Biochemist: The target is a thioredoxin-like fold domain-containing protein from Hyphomicrobiales, possibly a single domain of it: MCAALLLAGAIGSARAAELLYVHDTGCPYCRAFDEQVRPAYGKTPEGRRAPLRQVEFRSTDLAAFALKRPVRYTPTFILVEGGTEIGRIEGFPGDEFFWSRLGQLLESVP

The starting binder is an antibody Fv: VH: EVQLQQSGAEVVRSGASVKLSCTASGFTISDLYMHWVKQRPEKGLEWIGWILGGDTTKYVPKFQGKATMTADTSSNTAYLQLSSLTSEDTAVYYCNAGDHTSSDWISYWGQGTLVTVSA VL: DIVMTQSQKFMSTSVGDRVSITCKASQNIESYLAWYQQKPGQSPKLMIYSASKRYTGVPDRFTGSGSGTDFTLTISNMQSEDLADYFCQQLYNPPLTFGAGTKLELK

A model of the two together, with the target as the first chain:
Amino acid sequence: MCAALLLAGAIGSARAAELLYVHDTGCPYCRAFDEQVRPAYGKTPEGRRAPLRQVEFRSTDLAAFALKRPVRYTPTFILVEGGTEIGRIEGFPGDEFFWSRLGQLLESVP
Amino acid sequence: EVQLQQSGAEVVRSGASVKLSCTASGFTISDLYMHWVKQRPEKGLEWIGWILGGDTTKYVPKFQGKATMTADTSSNTAYLQLSSLTSEDTAVYYCNAGDHTSSDWISYWGQGTLVTVSA
Amino acid sequence: DIVMTQSQKFMSTSVGDRVSITCKASQNIESYLAWYQQKPGQSPKLMIYSASKRYTGVPDRFTGSGSGTDFTLTISNMQSEDLADYFCQQLYNPPLTFGAGTKLELK
Repeated sequence: MCAALLLAGAIGSARAAELLYVHDTGCPYCRAFDEQVRPAYGKTPEGRRAPLRQVEFRSTDLAAFALKRPVRYTPTFILVEGGTEIGRIEGFPGDEFFWSRLGQLLESVP
Repeated sequence: EVQLQQSGAEVVRSGASVKLSCTASGFTISDLYMHWVKQRPEKGLEWIGWILGGDTTKYVPKFQGKATMTADTSSNTAYLQLSSLTSEDTAVYYCNAGDHTSSDWISYWGQGTLVTVSA
Repeated sequence: DIVMTQSQKFMSTSVGDRVSITCKASQNIESYLAWYQQKPGQSPKLMIYSASKRYTGVPDRFTGSGSGTDFTLTISNMQSEDLADYFCQQLYNPPLTFGAGTKLELK
């Protein structure tokens, strides 16, 4: 009973999808994302599926996640499920690029 | 020591294409934003665009279709191709990169490549 | 796009003078501004970043100031090797646009 309840609770909370937004204050390409996409992100189906979580490029907060490789660029967007990287989008050349890549990543998540 | 070494001056005919190179030493080009800048004496410095990781590109709209940025990570070399050349394309072209500090995104410059477009 | 305006194309000066070069942004860019020096036949050289911070090896006679939209590069005790083109660049939002430049000339 107690073990089954703990596993169900842990499984439920550990499997939430998130889009990590690896950010650096000095990054002009991050400001472009913040202006072009971020204001409306949470109102989209994609944004409700994978809420945005900002993580600073040089912070220890990234250590909480199982990433496939180190982050070398900002912005970098990492789709995680249960704290494990599913895939990433490196750089932000514009909103069309971002949405296309995010759509592809979300199709790979059951 | 970081160095960006650009290819030599080019004299090309109007309507032709040219491909310029920028070879990096002291860092791996796939780790940084590589930028291209055009300089004409009367027009100053114009940003063309950037390439990240050897494949992700962004162009300023006036250079869409004029400029093509590529990279070859095996030779640590970035390329700028200019097509349908006109006299307006006569300029010095620079590659540049930065060390990703918050305010130092373009601290390293190549020596520049003069492109002269003849009639 | 953010337009960077350097209103003076040329400035006449003498060795020992205090010279101030201005740059105005078309919108608030906070302090994300760099200053470059370019001598004939050479590539640009970063002098100032973050509006006021001197890059490595830059003499302390070069001082950057300003924030928001109005920026100034000041050269105190001008030296002959300081004769060059000077231009600003915003690093706030792409495209990372440049000013047209200000050329320092001897009187």

How does it sit?

Structural biologist: All structures and outcomes here are computed predictions, with no experimental confirmation. Numbering runs sequentially along each chain. Heavy CDR-H1 and CDR-H2 cover target Tyr29, Arg72 to Thr74, Phe92, Pro93 and Phe97, while heavy Trp105 in CDR-H3 rests on target Cys27 to Tyr29. The light chain meets the loop and helix between target Thr25 and Glu35.

Biochemist: Heavy Asp31 forms a salt bridge with target Arg72, and heavy Gly53 grazes target Tyr73. True or false: heavy p.Asp31Val + p.Gly53Tyr would cost binding.

Structural biologist: True, predicted binding falls sharply, and no reliable pose emerges. Lost charge pairing or crowding by tyrosine could be responsible, but the substitutions cannot be separated.

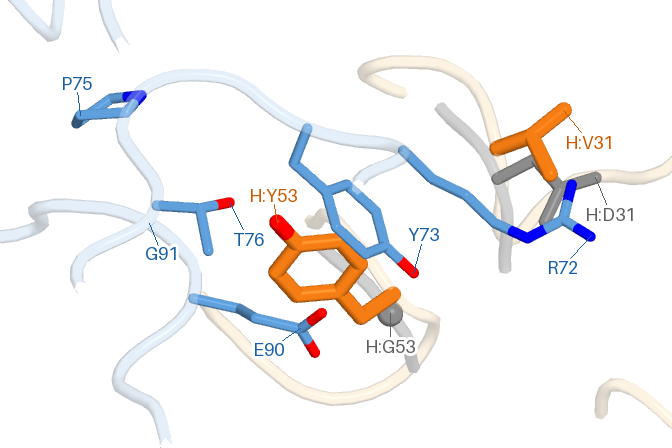
Heavy p.Asp31Val + p.Gly53Tyr overlaid on the parent's pose near target Arg72 and Tyr73, with old side chains gray, new ones orange and target residues blue. Throughout, dashed lines are the polar contacts of just the one model drawn; the text follows the consensus of the predictions, so the two can differ.

Biochemist: Heavy Leu32 in CDR-H1 only brushes target Tyr73. Should I prioritize p.Leu32Phe?

Structural biologist: Yes, predicted binding rises, so this becomes the parent, the design we build on. Phenylalanine also just brushes Tyr73, but heavy Thr101 and Ser102 engage target Asp24 while heavy Trp105 loses its packing. The ring may act indirectly by repositioning CDR-H3.

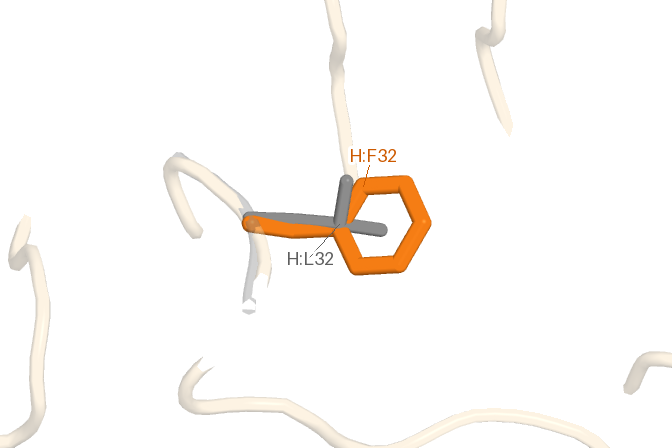
Heavy p.Leu32Phe, with no target residue close enough to draw.

Biochemist: Heavy Lys58 in CDR-H2 lies against target Pro93 and hydrogen-bonds to its backbone. Is binding better with p.Lys58Tyr?

Structural biologist: Yes, it is predicted to be better, and the substitution is kept. Tyrosine gives up the hydrogen bond but stays against Pro93, and light Pro94 gains contact with target Ala32. An aromatic face probably suits the proline ring.

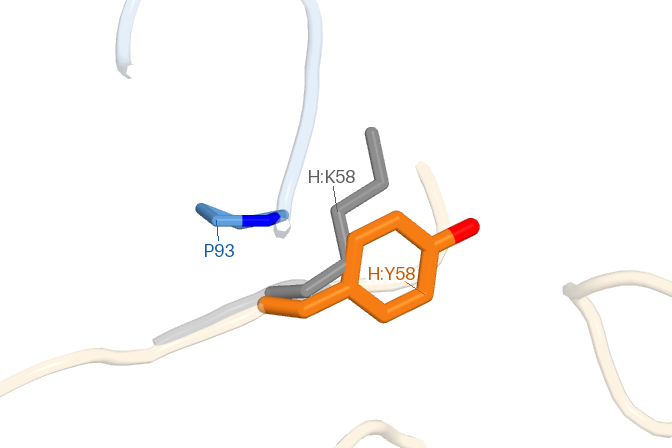
Heavy p.Lys58Tyr beside target Pro93.

Biochemist: Back to heavy Asp31, paired with target Arg72. True or false: p.Asp31Ile would cost binding.

Structural biologist: True, modelled binding drops, so aspartate stays. Isoleucine touches Arg72 without a salt bridge, and a greasy, branched side chain probably suits that charged neighbour poorly.

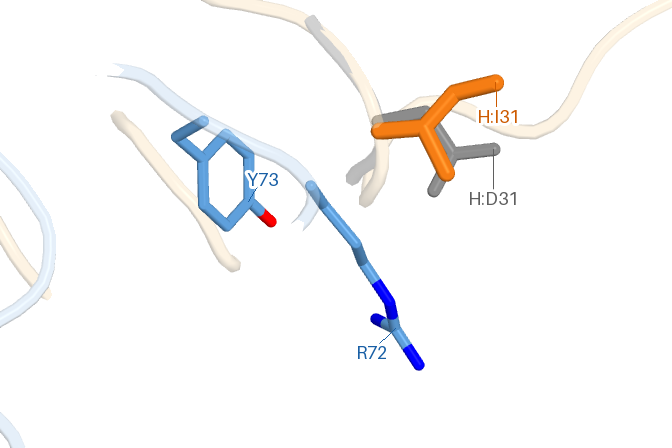
Heavy p.Asp31Ile with target Arg72 and Tyr73.

Biochemist: Heavy Leu52 in CDR-H2 leans on target Tyr73. Does p.Leu52Met bind better?

Structural biologist: No, it is predicted to be far worse. Methionine reaches target Gly91 as well as Tyr73, heavy Trp50 gains a hydrogen bond to target Tyr29, and heavy Thr101 leaves target Asp24. These contacts hardly explain the drop; perhaps leucine's shape fits better.

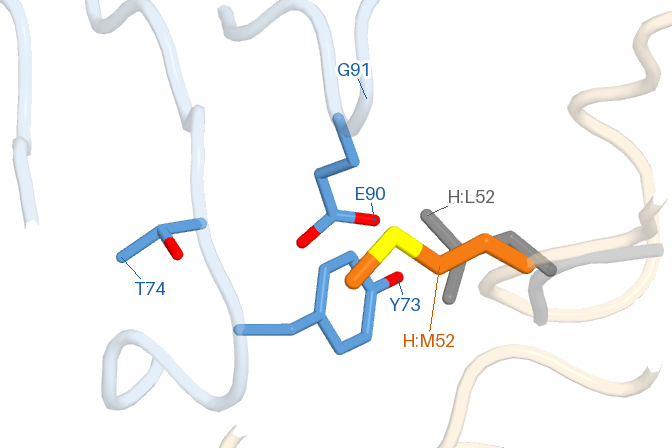
Heavy p.Leu52Met near target Tyr73 and Gly91.

Biochemist: Heavy Tyr33 in CDR-H1 packs against target Tyr29 and hydrogen-bonds to the backbone of target Thr74. True or false: p.Tyr33Val would weaken binding.

Structural biologist: True, the predicted loss is large. Valine touches target Tyr73 instead, and other contacts slip, including heavy Trp50 against target Phe92. It is probably too short to replace the ring and its hydroxyl.

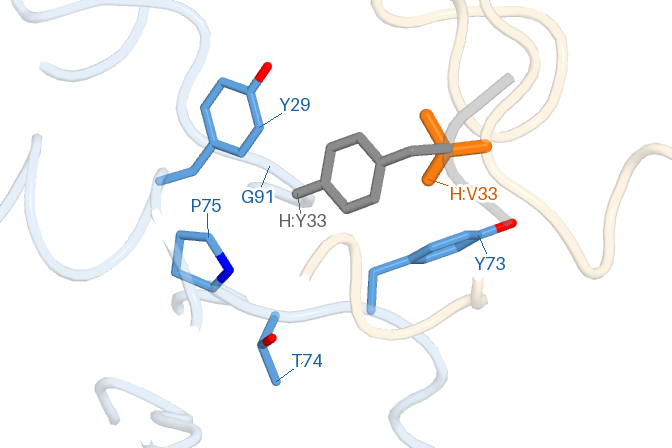
Heavy p.Tyr33Val among target Tyr29, Tyr73 and Thr74.

Biochemist: Heavy Ser30, in the same loop, hydrogen-bonds through its backbone to target Tyr73. Should I prioritize p.Ser30Pro?

Structural biologist: No particular reason; expected binding is about the same, and serine stays. Proline keeps that bond, presumably because it needs no particular side chain.

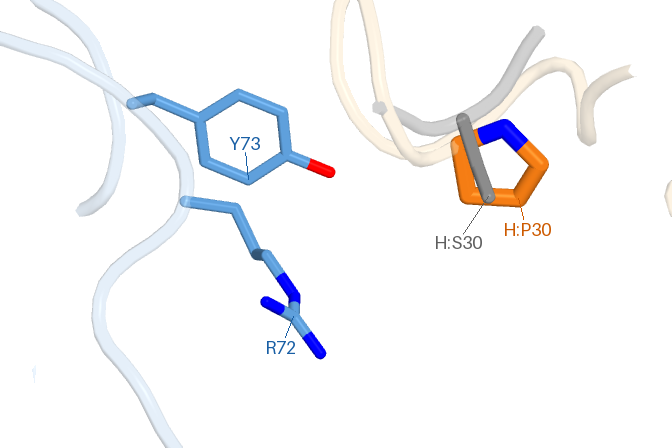
Heavy p.Ser30Pro beside target Arg72 and Tyr73.

Biochemist: Light Tyr32 in CDR-L1 hydrogen-bonds to the backbone of target Thr25 and covers target Gly26 and Arg31. Is binding better with p.Tyr32Trp?

Structural biologist: No, it is predicted to be about the same, so the parent stands. Tryptophan lies against all three without the hydrogen bond, and light Pro94 loses target Ala32. The broader ring may offset those losses.

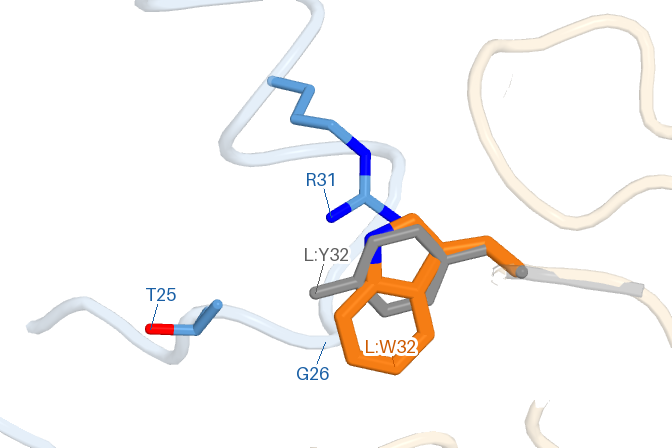
Light p.Tyr32Trp with target Thr25, Gly26 and Arg31.

Biochemist: Light Tyr92 in CDR-L3 rests on target Arg31 and also bonds to it through its own backbone. True or false: p.Tyr92Val would cost binding.

Structural biologist: True, computed binding falls steeply. The backbone bond survives, but the packing goes, as does light Pro94's contact with target Ala32, although heavy His100 gains target Tyr29. An aromatic ring against the arginine probably matters.

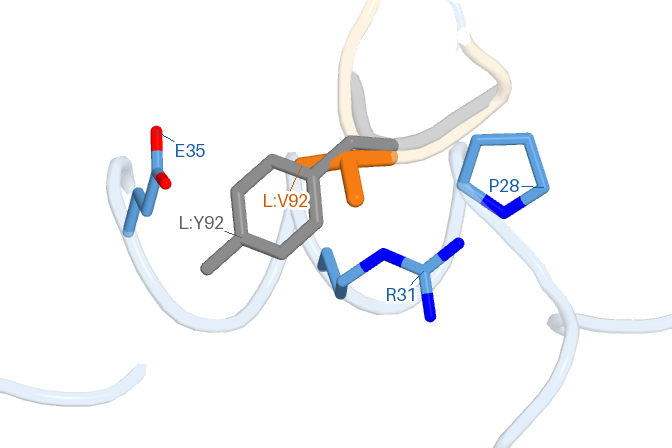
Light p.Tyr92Val near target Pro28, Arg31 and Glu35.

Biochemist: Light Pro94 in CDR-L3 nestles against target Pro28, Tyr29 and Ala32. Should I prioritize p.Pro94Arg?

Structural biologist: No, deprioritize it; predicted binding is far weaker, with no dependable pose. A long, charged side chain probably fits badly against this helix, and the loop may need proline's rigidity.

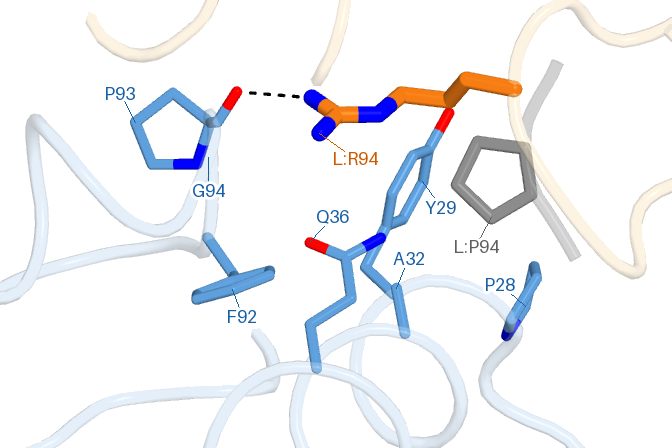
Light p.Pro94Arg with target Pro28, Tyr29 and Ala32.

Biochemist: Heavy Asp55 in CDR-H2 has no consistent target contact, while the backbone of light Leu91 in CDR-L3 bonds to target Arg31. Does heavy p.Asp55Gly + light p.Leu91Met bind better?

Structural biologist: Yes, predicted binding improves, and both enter the parent. Neither position changes its contacts, but heavy Tyr33 and the heavy Gly53 backbone now engage target Tyr73, and heavy framework Trp47 meets target Tyr29. The loops may settle differently, though this design alone cannot credit either substitution.

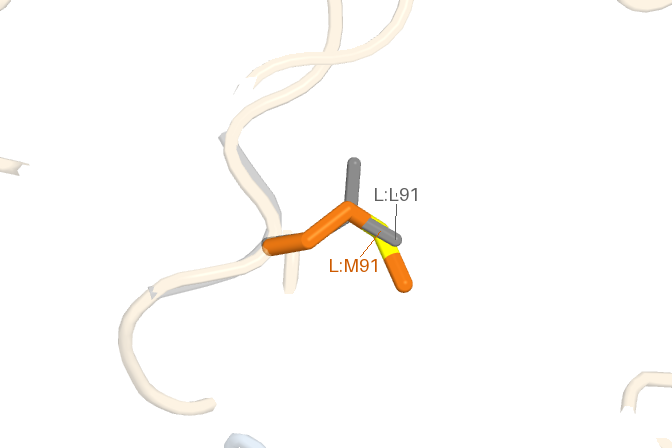
Light p.Leu91Met, with no target residue near enough to show.

Biochemist: Light Met91 now makes that backbone bond to target Arg31. True or false: reverting it with p.Met91Leu would cost binding.

Structural biologist: False; predicted binding is retained, as is the bond. That points to heavy p.Asp55Gly as the source of the previous gain, perhaps through a freer CDR-H2 turn. The parent keeps methionine.

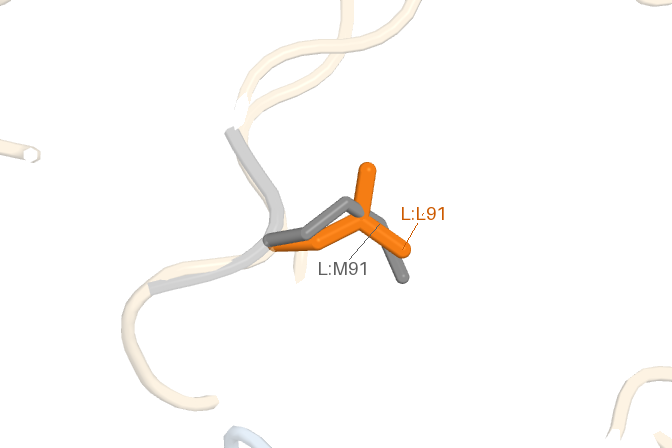
Light p.Met91Leu, with no target residue within drawing range.

Biochemist: Heavy Leu52 still leans on target Tyr73. Should I prioritize p.Leu52Pro?

Structural biologist: No, expected binding falls a long way, and the binder cannot be placed reliably. Proline may both remove leucine's fit and distort CDR-H2.

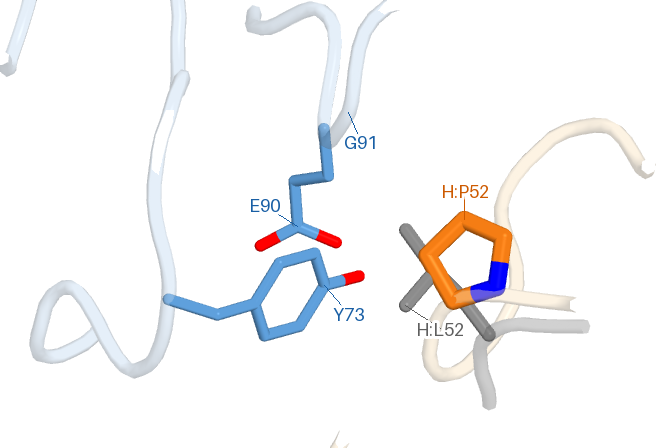
Heavy p.Leu52Pro near target Tyr73, Glu90 and Gly91.

Biochemist: Take light Met91 again, with its backbone bond to target Arg31. Is binding better with p.Met91Tyr?

Structural biologist: No, modelled binding is about the same, and methionine stays. The bond persists, suggesting that this position works mainly through its backbone.

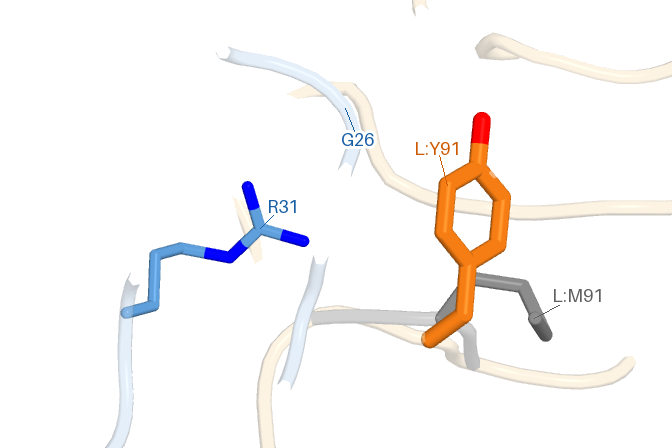
Light p.Met91Tyr beside target Gly26 and Arg31.

Biochemist: Heavy Asp99 in CDR-H3 forms a salt bridge with target Arg58. True or false: p.Asp99Asn would cost binding.

Structural biologist: False; predicted binding holds, and the parent is unchanged. Asparagine loses the bridge and only skims target Arg72, so that charge pair seems to add little.

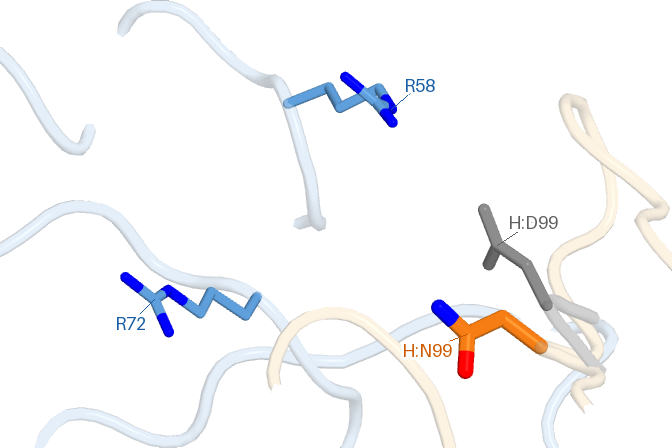
Heavy p.Asp99Asn with target Arg58 and Arg72.

Biochemist: Heavy Asp31 pairs with target Arg72, and light Asn93 in CDR-L3 hydrogen-bonds to target Glu35 and the backbone of target Ala32. Should I prioritize heavy p.Asp31Ser + light p.Asn93His?

Structural biologist: No particular reason; computed binding is much the same, and neither is kept. Serine merely grazes target Arg72 and Tyr73, while histidine rests on Ala32 and still bonds to Glu35. A small polar residue may be acceptable at heavy 31, or the substitutions may offset each other.

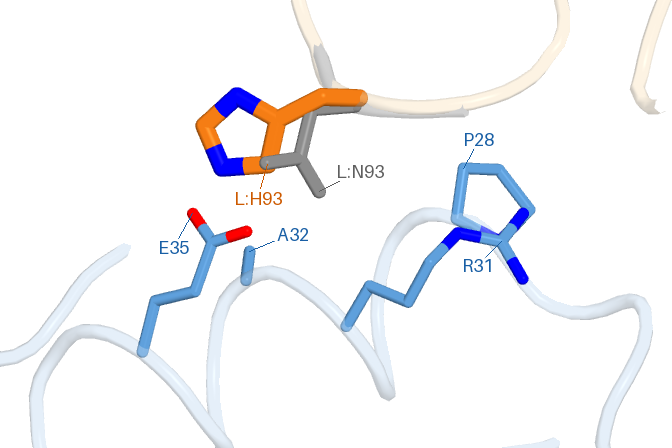
Light p.Asn93His near target Ala32 and Glu35.

Biochemist: Which design comes out best?

Structural biologist: The one carrying heavy p.Leu32Phe + p.Asp55Gly + p.Lys58Tyr and light p.Leu91Met. It has a confidently modelled interface and is predicted to bind far better than the start: VH: EVQLQQSGAEVVRSGASVKLSCTASGFTISDFYMHWVKQRPEKGLEWIGWILGGGTTYYVPKFQGKATMTADTSSNTAYLQLSSLTSEDTAVYYCNAGDHTSSDWISYWGQGTLVTVSA VL: DIVMTQSQKFMSTSVGDRVSITCKASQNIESYLAWYQQKPGQSPKLMIYSASKRYTGVPDRFTGSGSGTDFTLTISNMQSEDLADYFCQQMYNPPLTFGAGTKLELK

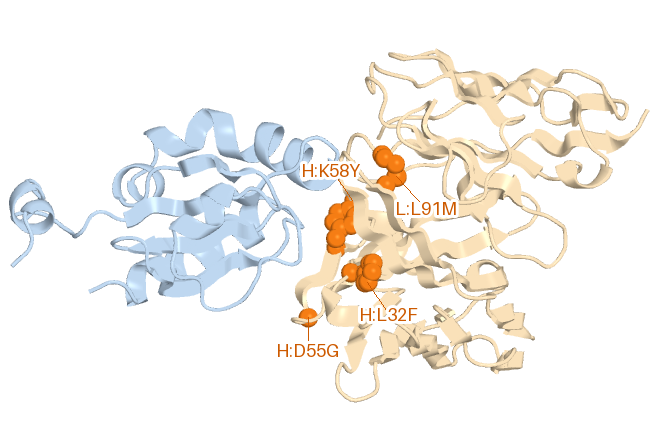
The final complex, with the target pale blue, the binder pale orange and side chains that differ from the start as orange spheres.

Biochemist: So what does this target want from a binder?

Structural biologist: The predictions favor aromatic rings at heavy 33 against target Tyr29 and Tyr73, heavy 58 against target Pro93, and light 92 against target Arg31. They also favor leucine at heavy 52 on target Tyr73, and proline at light 94 on the target helix. Phenylalanine at heavy 32 and probably glycine at heavy 55 seem to help indirectly.

Heavy 30 and 99 and light 32 and 91 tolerate the substitutions tried. The predictions argue against branched hydrophobic residues at heavy 31, shrinking heavy Tyr33 or light Tyr92 to valine, methionine or proline at heavy 52, and arginine at light 94.